Researcher: The surface our binder covers takes in several strands, two loops and the start of a helix on a heavy-metal-associated domain-containing protein from Clostridium. The binder is an antibody Fv.

Target: MKMKIFVGGMNCFHCVDCVSEALTDIGAKDVDVSYIKSFATIEIADDTTDKVIKSAIEDAGYEVLGLEQN

Starting design: VH: EVQLQQSGPGLVKPSQTLSLTCAISGDSVSNSNLIWNWIRQSPSRGLEWLGRTIIESISYNDYAVSVKSRITINPDTSKNQFSLQLNSVTPEDTAVYYCARVETDDDDPNGPYGYDVWGQGTMVTVSS VL: QAVVTQPASVSGSPGQSITISCTGTSSDVRYDTYFSWYQQHPGKAPKLIIYENSKRPSGISYRFSGSKSGNTASLTISGLQAEDEANYYCSSNYYEDSFGGGTKVTVL

In silico complex, binder last:
């Protein structure tokens, strides 16, 4: 499934690295992170819960502002 | 021609709220390819990004850590403007405040970027 | 904190070229660092003159050129003119879109 994740606290390209690694570590593919627009897009397994995504982002030190399944 | 016109008081007493407005002409505050920012400049701190507002499928804000507890940025689509509120000001908040635009590209979510349009600046002095 | 460092001042004679350096502390093999440059005359807002390391916005003179090597960006002003006397700021997108401390350009 495709997901769009709105992420707070991304203010630089270094944040792109951190968010990309966190999402890749939970099995996300096609990870595309925009720090300037404050969101990431991913392809991930259909049984992945919002809690798993939220925990990955929060453990990296950022906040989830919203989730959108496309 | 895109223009940003700032307004607001230039003198604020300590512990009060600084309030500024940036009116947009030639663009829309709700354009999802545009990001609207507040930046301030002082002799001691130089240029300092304060925060931004973004209108995508949802509307959200992102703030600099140094001011996050005191700042609010609000877009107003009916007036085509966005505002800055900074609570509990001290003399260290004395600066020239600018609103500024970043244009983004849907095909390149990380660039090109830069603050390509600026307001005229508002000198705000925080003093008793 | 400042992530980019630039000299406090640079001077040159009319018609000559000057170069301002801007050094960041970071490079990442997965992502390029992008630098922007701003010109600011006294009492005026900053003006974007270079973005994405080397690109000029519409209306910016070709006398302004930018380049990057590793984590060091350079702004070159060729054919130096009196109106080029201003402060110049670099910005890097690697840490918090921070601005450099500025370089005062003096035309002798």
């Amino acid at each position: 499934m495709k997901m769009k994740i709105f992420v707070g606290g991304m203010n630089c390209f270094h944040c792109v690295d951190c968010v990309s690694e966190a999402l890749t570590d939970i099995g996300a593919k096609d990870v595309d992170v925009s720090y300037i627009k404050s969101f990431a897009t991913i392809e991930i397994a259909d049984d992945t819960t919002d809690k798993v995504i939220k925990s990955a982002i929060e453990d990296a030190g950022y906040e989830v502002l919203g989730l959108e399944q496309n | 021609e895109v223009q940003l016109q700032q307004s607001g008081p230039g003198l604020v007493k300590p512990s009060q709220t600084l309030s500024l407005t940036c009116a947009i002409s030639g663009d829309s505050v709700s354009n999802s390819n545009l990001i609207w920012n507040w930046i301030r400049q002082s002799p001691s701190r130089g240029l300092e990004w304060l925060g931004r507002t973004i209108i995508e499928s949802i509307s959200y804000n992102d703030y600099a850590v140094s001011v996050k507890s005191r700042i609010t940025i609000n877009p107003d689509t009916s007036k085509n403007q966005f505002s800055l509120q900074l609570n509990s000001v001290t003399p260290e908040d004395t600066a020239v405040y600018y609103c500024a635009r970043v244009e983004t590209d849907d095909d390149d979510p990380n660039g090109p970027y830069g603050y390509d349009v600026w307001g005229q600046g508002t000198m705000v002095t925080v003093s008793s | 904190q400042a992530v980019v460092t630039q000299p406090a001042s640079v001077s040159g004679s009319p018609g000559q070229s000057i170069t301002i350096s801007c050094t960041g502390t970071s490079s990442d093999v997965r992502y390029d660092t992008y630098f922007s440059w701003y010109q600011q005359h006294p009492g005026k807002a900053p003006k974007l003159i270079i973005y994405e390391n080397s690109k000029r916005p519409s209306g910016i003179s070709y006398r302004f050129s930018g380049s990057k090597s590793g984590n060091t960006a350079s702004l070159t002003i060729s054919g130096l003119q009196a109106e080029d006397e201003a402060n110049y700021y670099c910005s890097s997108n690697y840490y918090e879109d921070s601005f450099g401390g500025g370089t005062k350009v003096t035309v002798l």

Modeller: Every structure and effect here is computed, and none is confirmed by experiment. H: and L: mark the binder's heavy and light chains, each numbered sequentially; target residues have no prefix.

Researcher: What does L:D97R do in CDR-L3? The starting design has no reliable pose, so the aspartate has no known partner.

Modeller: It gives a predicted gain and becomes the template, the best design so far and the base for further mutations. The arginine only grazes M10. Reversing the charge may suit this acid-rich target.

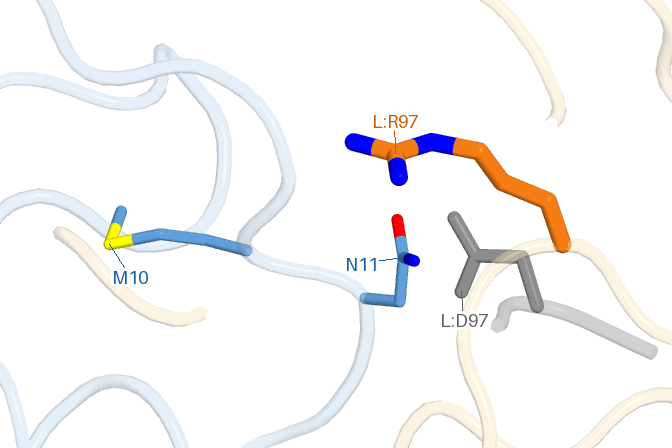
L:D97R near M10 and N11, with old side chains gray, new ones orange and target residues blue. Throughout, dashed lines are the polar contacts of just the one model drawn; the text follows the consensus of the predictions, so the two can differ.

Researcher: What about H:I54L, L:T33D and L:E96A together? H:I54 in CDR-H2 rests against K37, L:T33 in CDR-L1 has no lasting contact, and L:E96 in CDR-L3 meets N11, sharing a backbone hydrogen bond.

Modeller: The set is expected to hurt, so the template stays. The leucine keeps K37, the aspartate finds no partner, and the alanine just brushes Y35. L:R30 reaches F13, but H:N110 and L:Y31 leave it, and H:P109 leaves S34. No single mutation can be blamed.

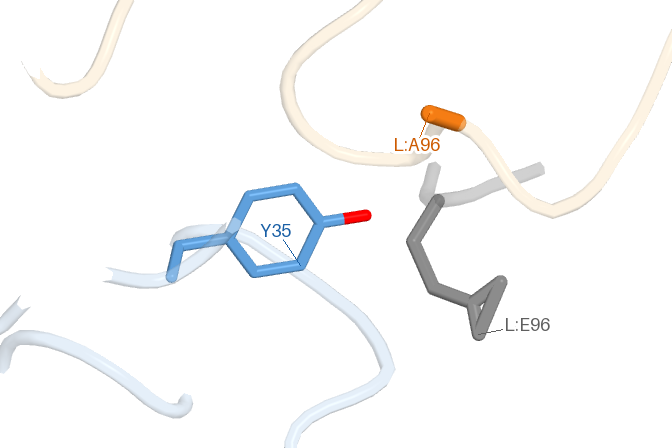
L:E96A beside Y35.

Researcher: And H:I54L alone, against K37?

Modeller: Predicted affinity is about unchanged, and it is not kept. Leucine still lies along K37, while H:E56 gains F39. Either aliphatic shape seems acceptable in this template.

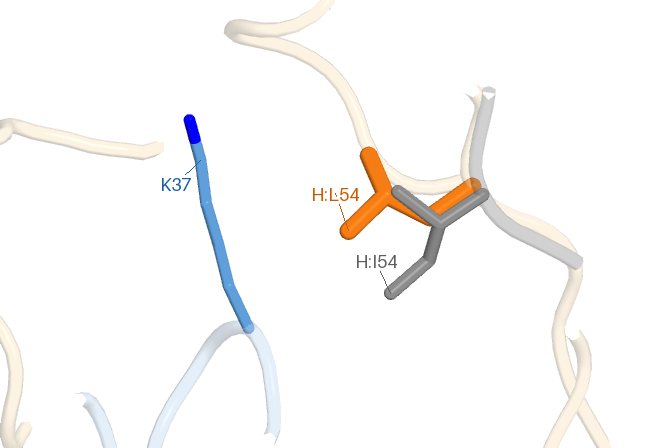
H:I54L beside K37.

Researcher: H:I35 in CDR-H1 sits against I36 and K37. How does H:I35D fare?

Modeller: That is a large predicted loss, with no reliable pose. Despite the nearby lysine, a charge is probably costly against the nonpolar I36.

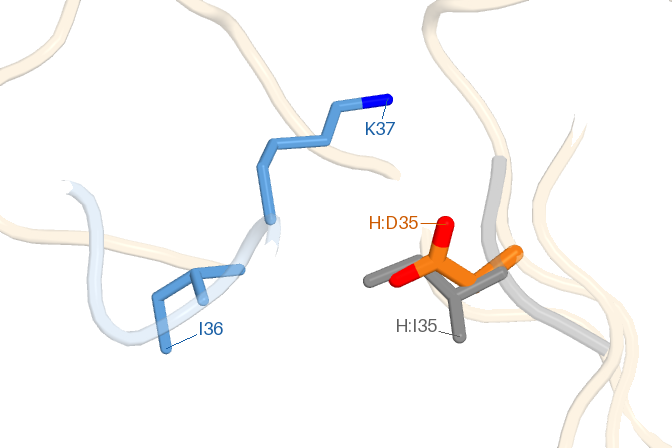
H:I35D with I36 and K37.

Researcher: What about H:I35S at that same contact?

Modeller: Serine is expected to reduce affinity, and the pose is uncertain. It may be too small and polar to cover I36.

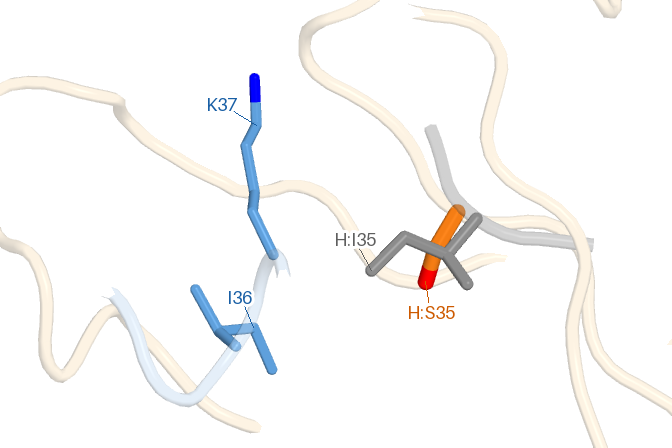
H:I35S with I36 and K37.

Researcher: And H:I35Y, putting a ring there?

Modeller: It is expected to hurt, again leaving the pose unresolved. The site seems to need a compact hydrophobic shape, so isoleucine stays.

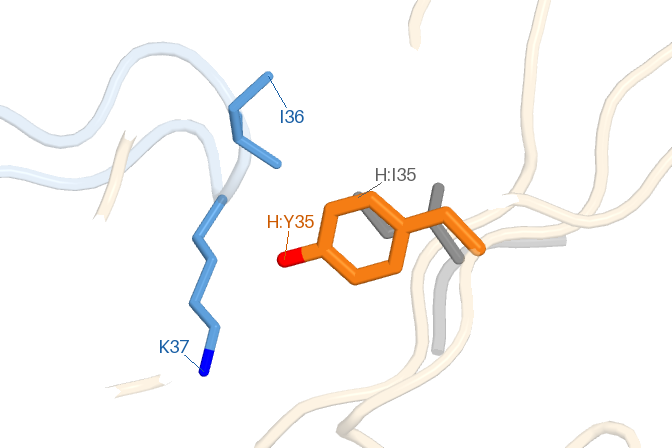
H:I35Y with I36 and K37.

Researcher: What happens with L:E96G, where the glutamate bonds to N11 through its backbone?

Modeller: No real change is predicted, so the template stands. Glycine makes only glancing contact with N11, C12 and Y35, suggesting that the glutamate's hold on N11 is dispensable.

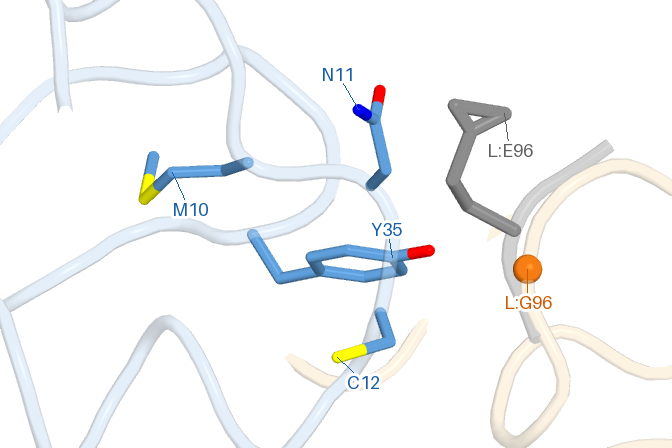
L:E96G with M10, N11, C12 and Y35.

Researcher: How about H:I54R, replacing the isoleucine against K37?

Modeller: A predicted loss, with no dependable pose. Arginine plausibly repels K37, whereas isoleucine and leucine can lie along its hydrocarbon stem.

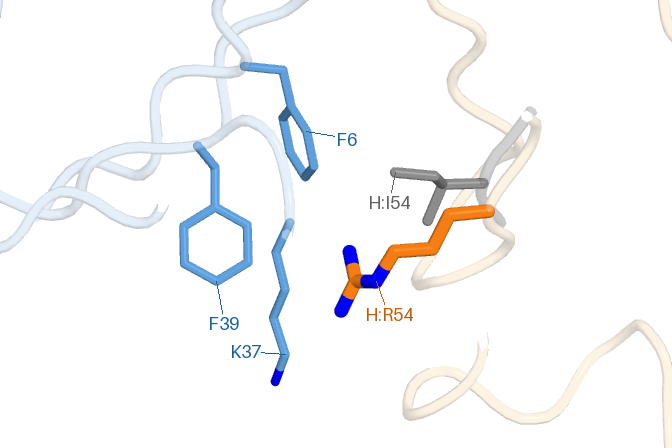
H:I54R with F6, K37 and F39.

Researcher: H:E56 in CDR-H2 forms salt bridges with K4 and K37 and leans on F6. What does H:E56N do?

Modeller: It is expected to reduce affinity. Asparagine keeps only F6. H:N33 gains a hydrogen bond to K37, but H:S32 loses its own, and L:Y31 releases F13 and D17. A short, neutral amide probably cannot replace an acid spanning the lysines.

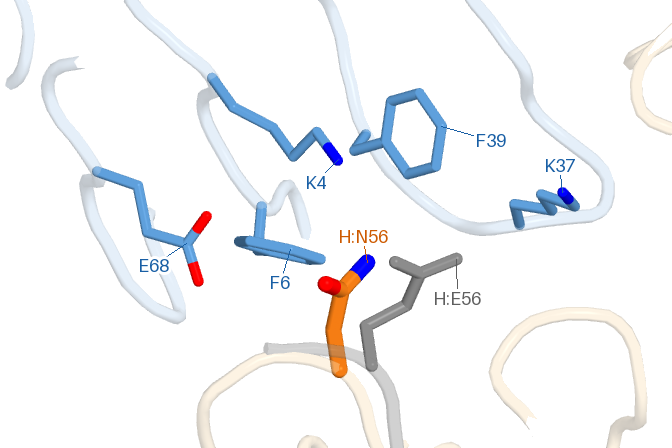
H:E56N with K4, F6, K37, F39 and E68.

Researcher: L:Y31 in CDR-L1 touches F13 and H14 and hydrogen-bonds to D17. What about L:Y31H?

Modeller: The predicted effect is neutral, and tyrosine stays. Histidine makes no lasting contact, though L:D32 picks up F13, perhaps compensating.

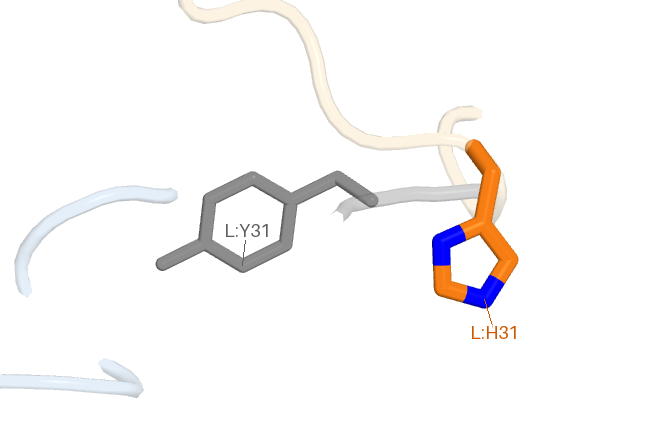
The site of L:Y31H.

Researcher: And L:Y31W at that helix contact?

Modeller: It is expected neither to help nor to hurt, and is set aside. Tryptophan also loses the helix, so the tyrosine's contacts appear to add little.

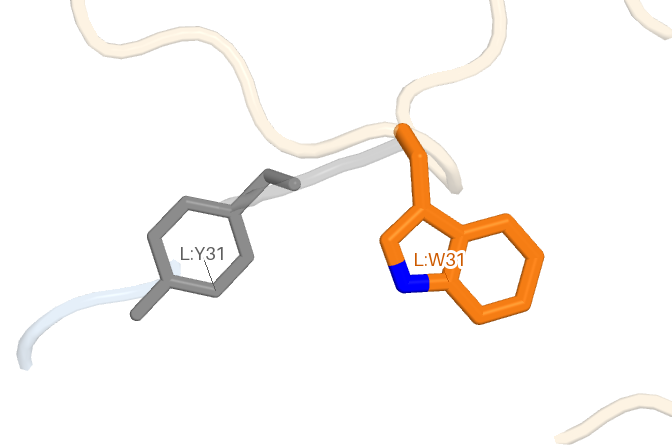
The site of L:Y31W.

Researcher: H:S57 in CDR-H2 hydrogen-bonds to E68. How does H:S57H do?

Modeller: The round ends in a predicted loss. Histidine hardly reaches E68. H:Y60 takes over that bond but gives up the K37 backbone, while H:I58 leaves F6 and L:Y31 slips against D17. The larger ring may displace the loop.

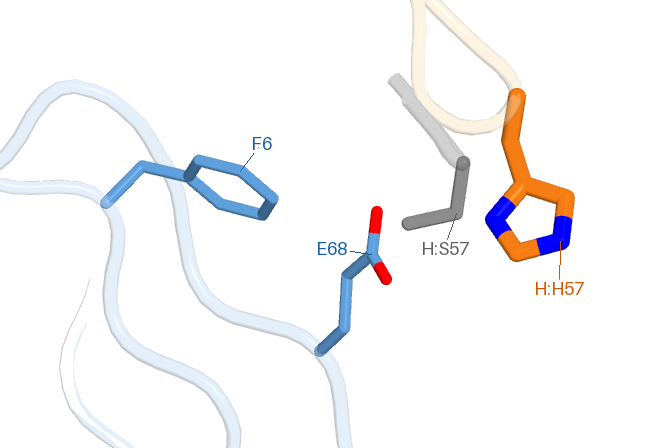
H:S57H with F6 and E68.

Researcher: Suppose we combine H:I54L, L:T33D and L:N93T. H:I54 touches K37, L:T33 has no steady partner, and L:N93 in CDR-L3 has a backbone hydrogen bond with Y35.

Modeller: Together they are expected to hurt. Leucine keeps K37 and the aspartate meets F13, but threonine only skims Y35 and I36. H:P109 loses S34, and L:Y31 loses F13 and its D17 bond. Both unfavorable combinations contain H:I54L and L:T33D, though neither isolates a cause.

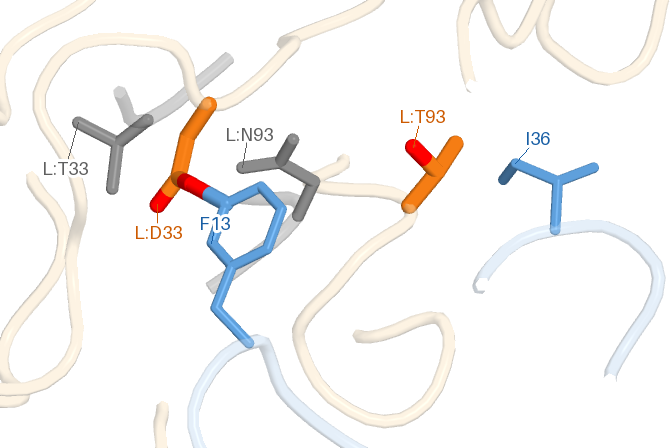
L:N93T and L:T33D with F13 and I36.

Researcher: What about L:D28F, L:N93T and L:E96A? L:D28 in CDR-L1 has no lasting contact, L:N93 bonds to Y35, and L:E96 to N11.

Modeller: This set is expected to enhance affinity and becomes the template. The phenylalanine finds no partner, and threonine lightly touches F13 and Y35. Alanine now rests on Y35 with a backbone hydrogen bond. L:Y94 also bonds to Y35 and joins L:Y95 against C12, although H:T104 loses I36 and H:P109 loses S34. CDR-L3 may be seated better, or shedding acids may help; the credit belongs to the set.

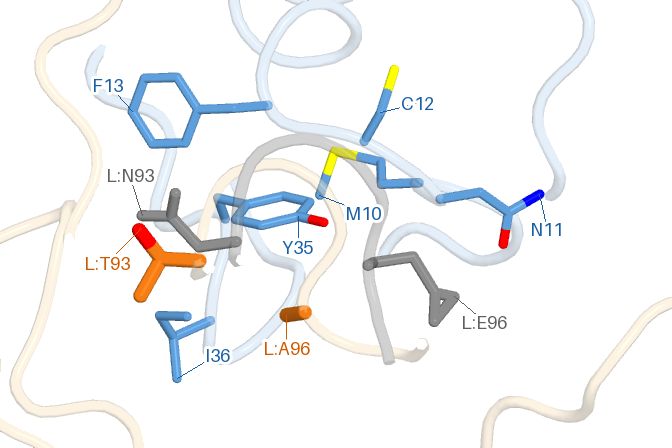
L:E96A and L:N93T with M10, N11, C12, F13, Y35 and I36.

Researcher: What does H:I54L do in this template, where isoleucine still touches K37?

Modeller: Here it brings a large predicted loss. Leucine keeps K37, but H:I58 loses F6, H:Y60 its bond to the K37 backbone, and H:N110 its contact with F13. Since the swap was neutral earlier, this template may leave less room for different branching.

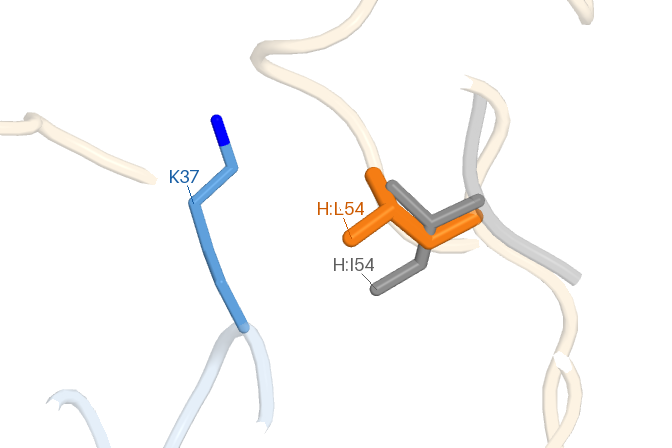
H:I54L beside K37.

Researcher: And H:G114T in CDR-H3, where glycine has no steady target contact?

Modeller: It is expected to help and is carried forward. Threonine has no steady contact either, but H:T104 regains I36, and H:P109 regains S34 and forms a backbone hydrogen bond with Y35. Meanwhile H:R52 loses S38, H:D62 loses G8 and L:Y94 loses C12. Replacing a flexible glycine may steady the loop.

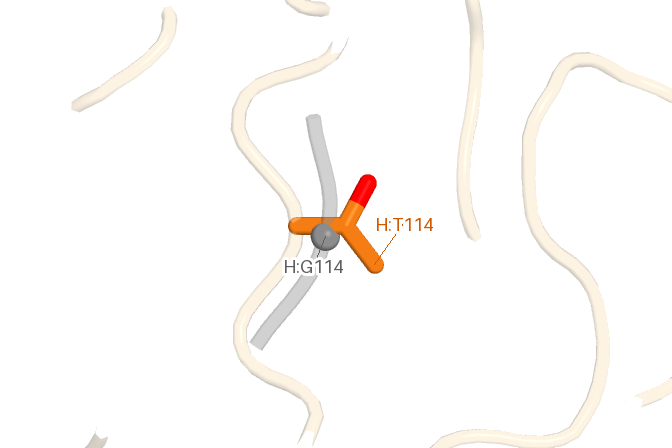
The site of H:G114T.

Researcher: Which design is best overall?

Modeller: That one, carrying H:G114T, L:D28F, L:N93T, L:E96A and L:D97R. It shows a large predicted gain over the start, and its modelled interface is confident.

Final design: VH: EVQLQQSGPGLVKPSQTLSLTCAISGDSVSNSNLIWNWIRQSPSRGLEWLGRTIIESISYNDYAVSVKSRITINPDTSKNQFSLQLNSVTPEDTAVYYCARVETDDDDPNGPYTYDVWGQGTMVTVSS VL: QAVVTQPASVSGSPGQSITISCTGTSSFVRYDTYFSWYQQHPGKAPKLIIYENSKRPSGISYRFSGSKSGNTASLTISGLQAEDEANYYCSSTYYARSFGGGTKVTVL

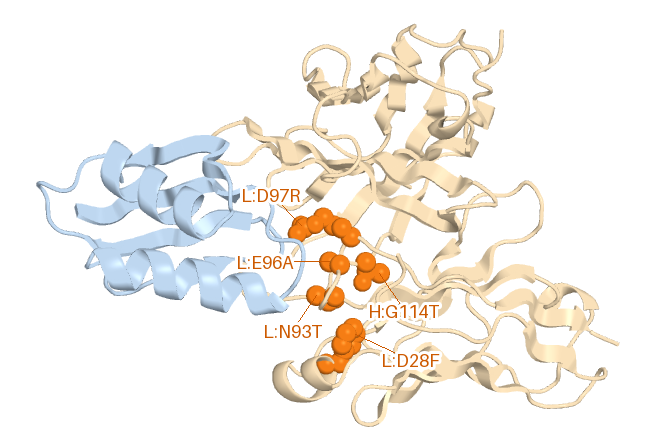
The final complex, with the target pale blue, the binder pale orange and side chains that differ from the start as orange spheres.

Researcher: So what does this target want from a binder?

Modeller: The predictions favor a grip centered on Y35, I36 and K37. That means isoleucine at H:35 against I36 and at H:54 along K37, an acid at H:56 between K4 and K37, and a small hydrogen-bonding residue at H:57 for E68. H:I58 and H:Y60 cover F6, and H:D106 pairs with K37, though these were never varied.

In CDR-L3, they favor arginine at L:97, which bonds to the M10 backbone in the final model. Threonine at L:93 and alanine at L:96 meet Y35, but are supported only as a set with L:D28F. Threonine at H:114 appears to help indirectly, while L:31 tolerates other rings.

They disfavor acidic, small polar or bulky residues at H:35, a positive charge at H:54, losing the acid at H:56 and a ring at H:57. Even leucine at H:54 is risky, because a swap tolerated in one template can be costly in another.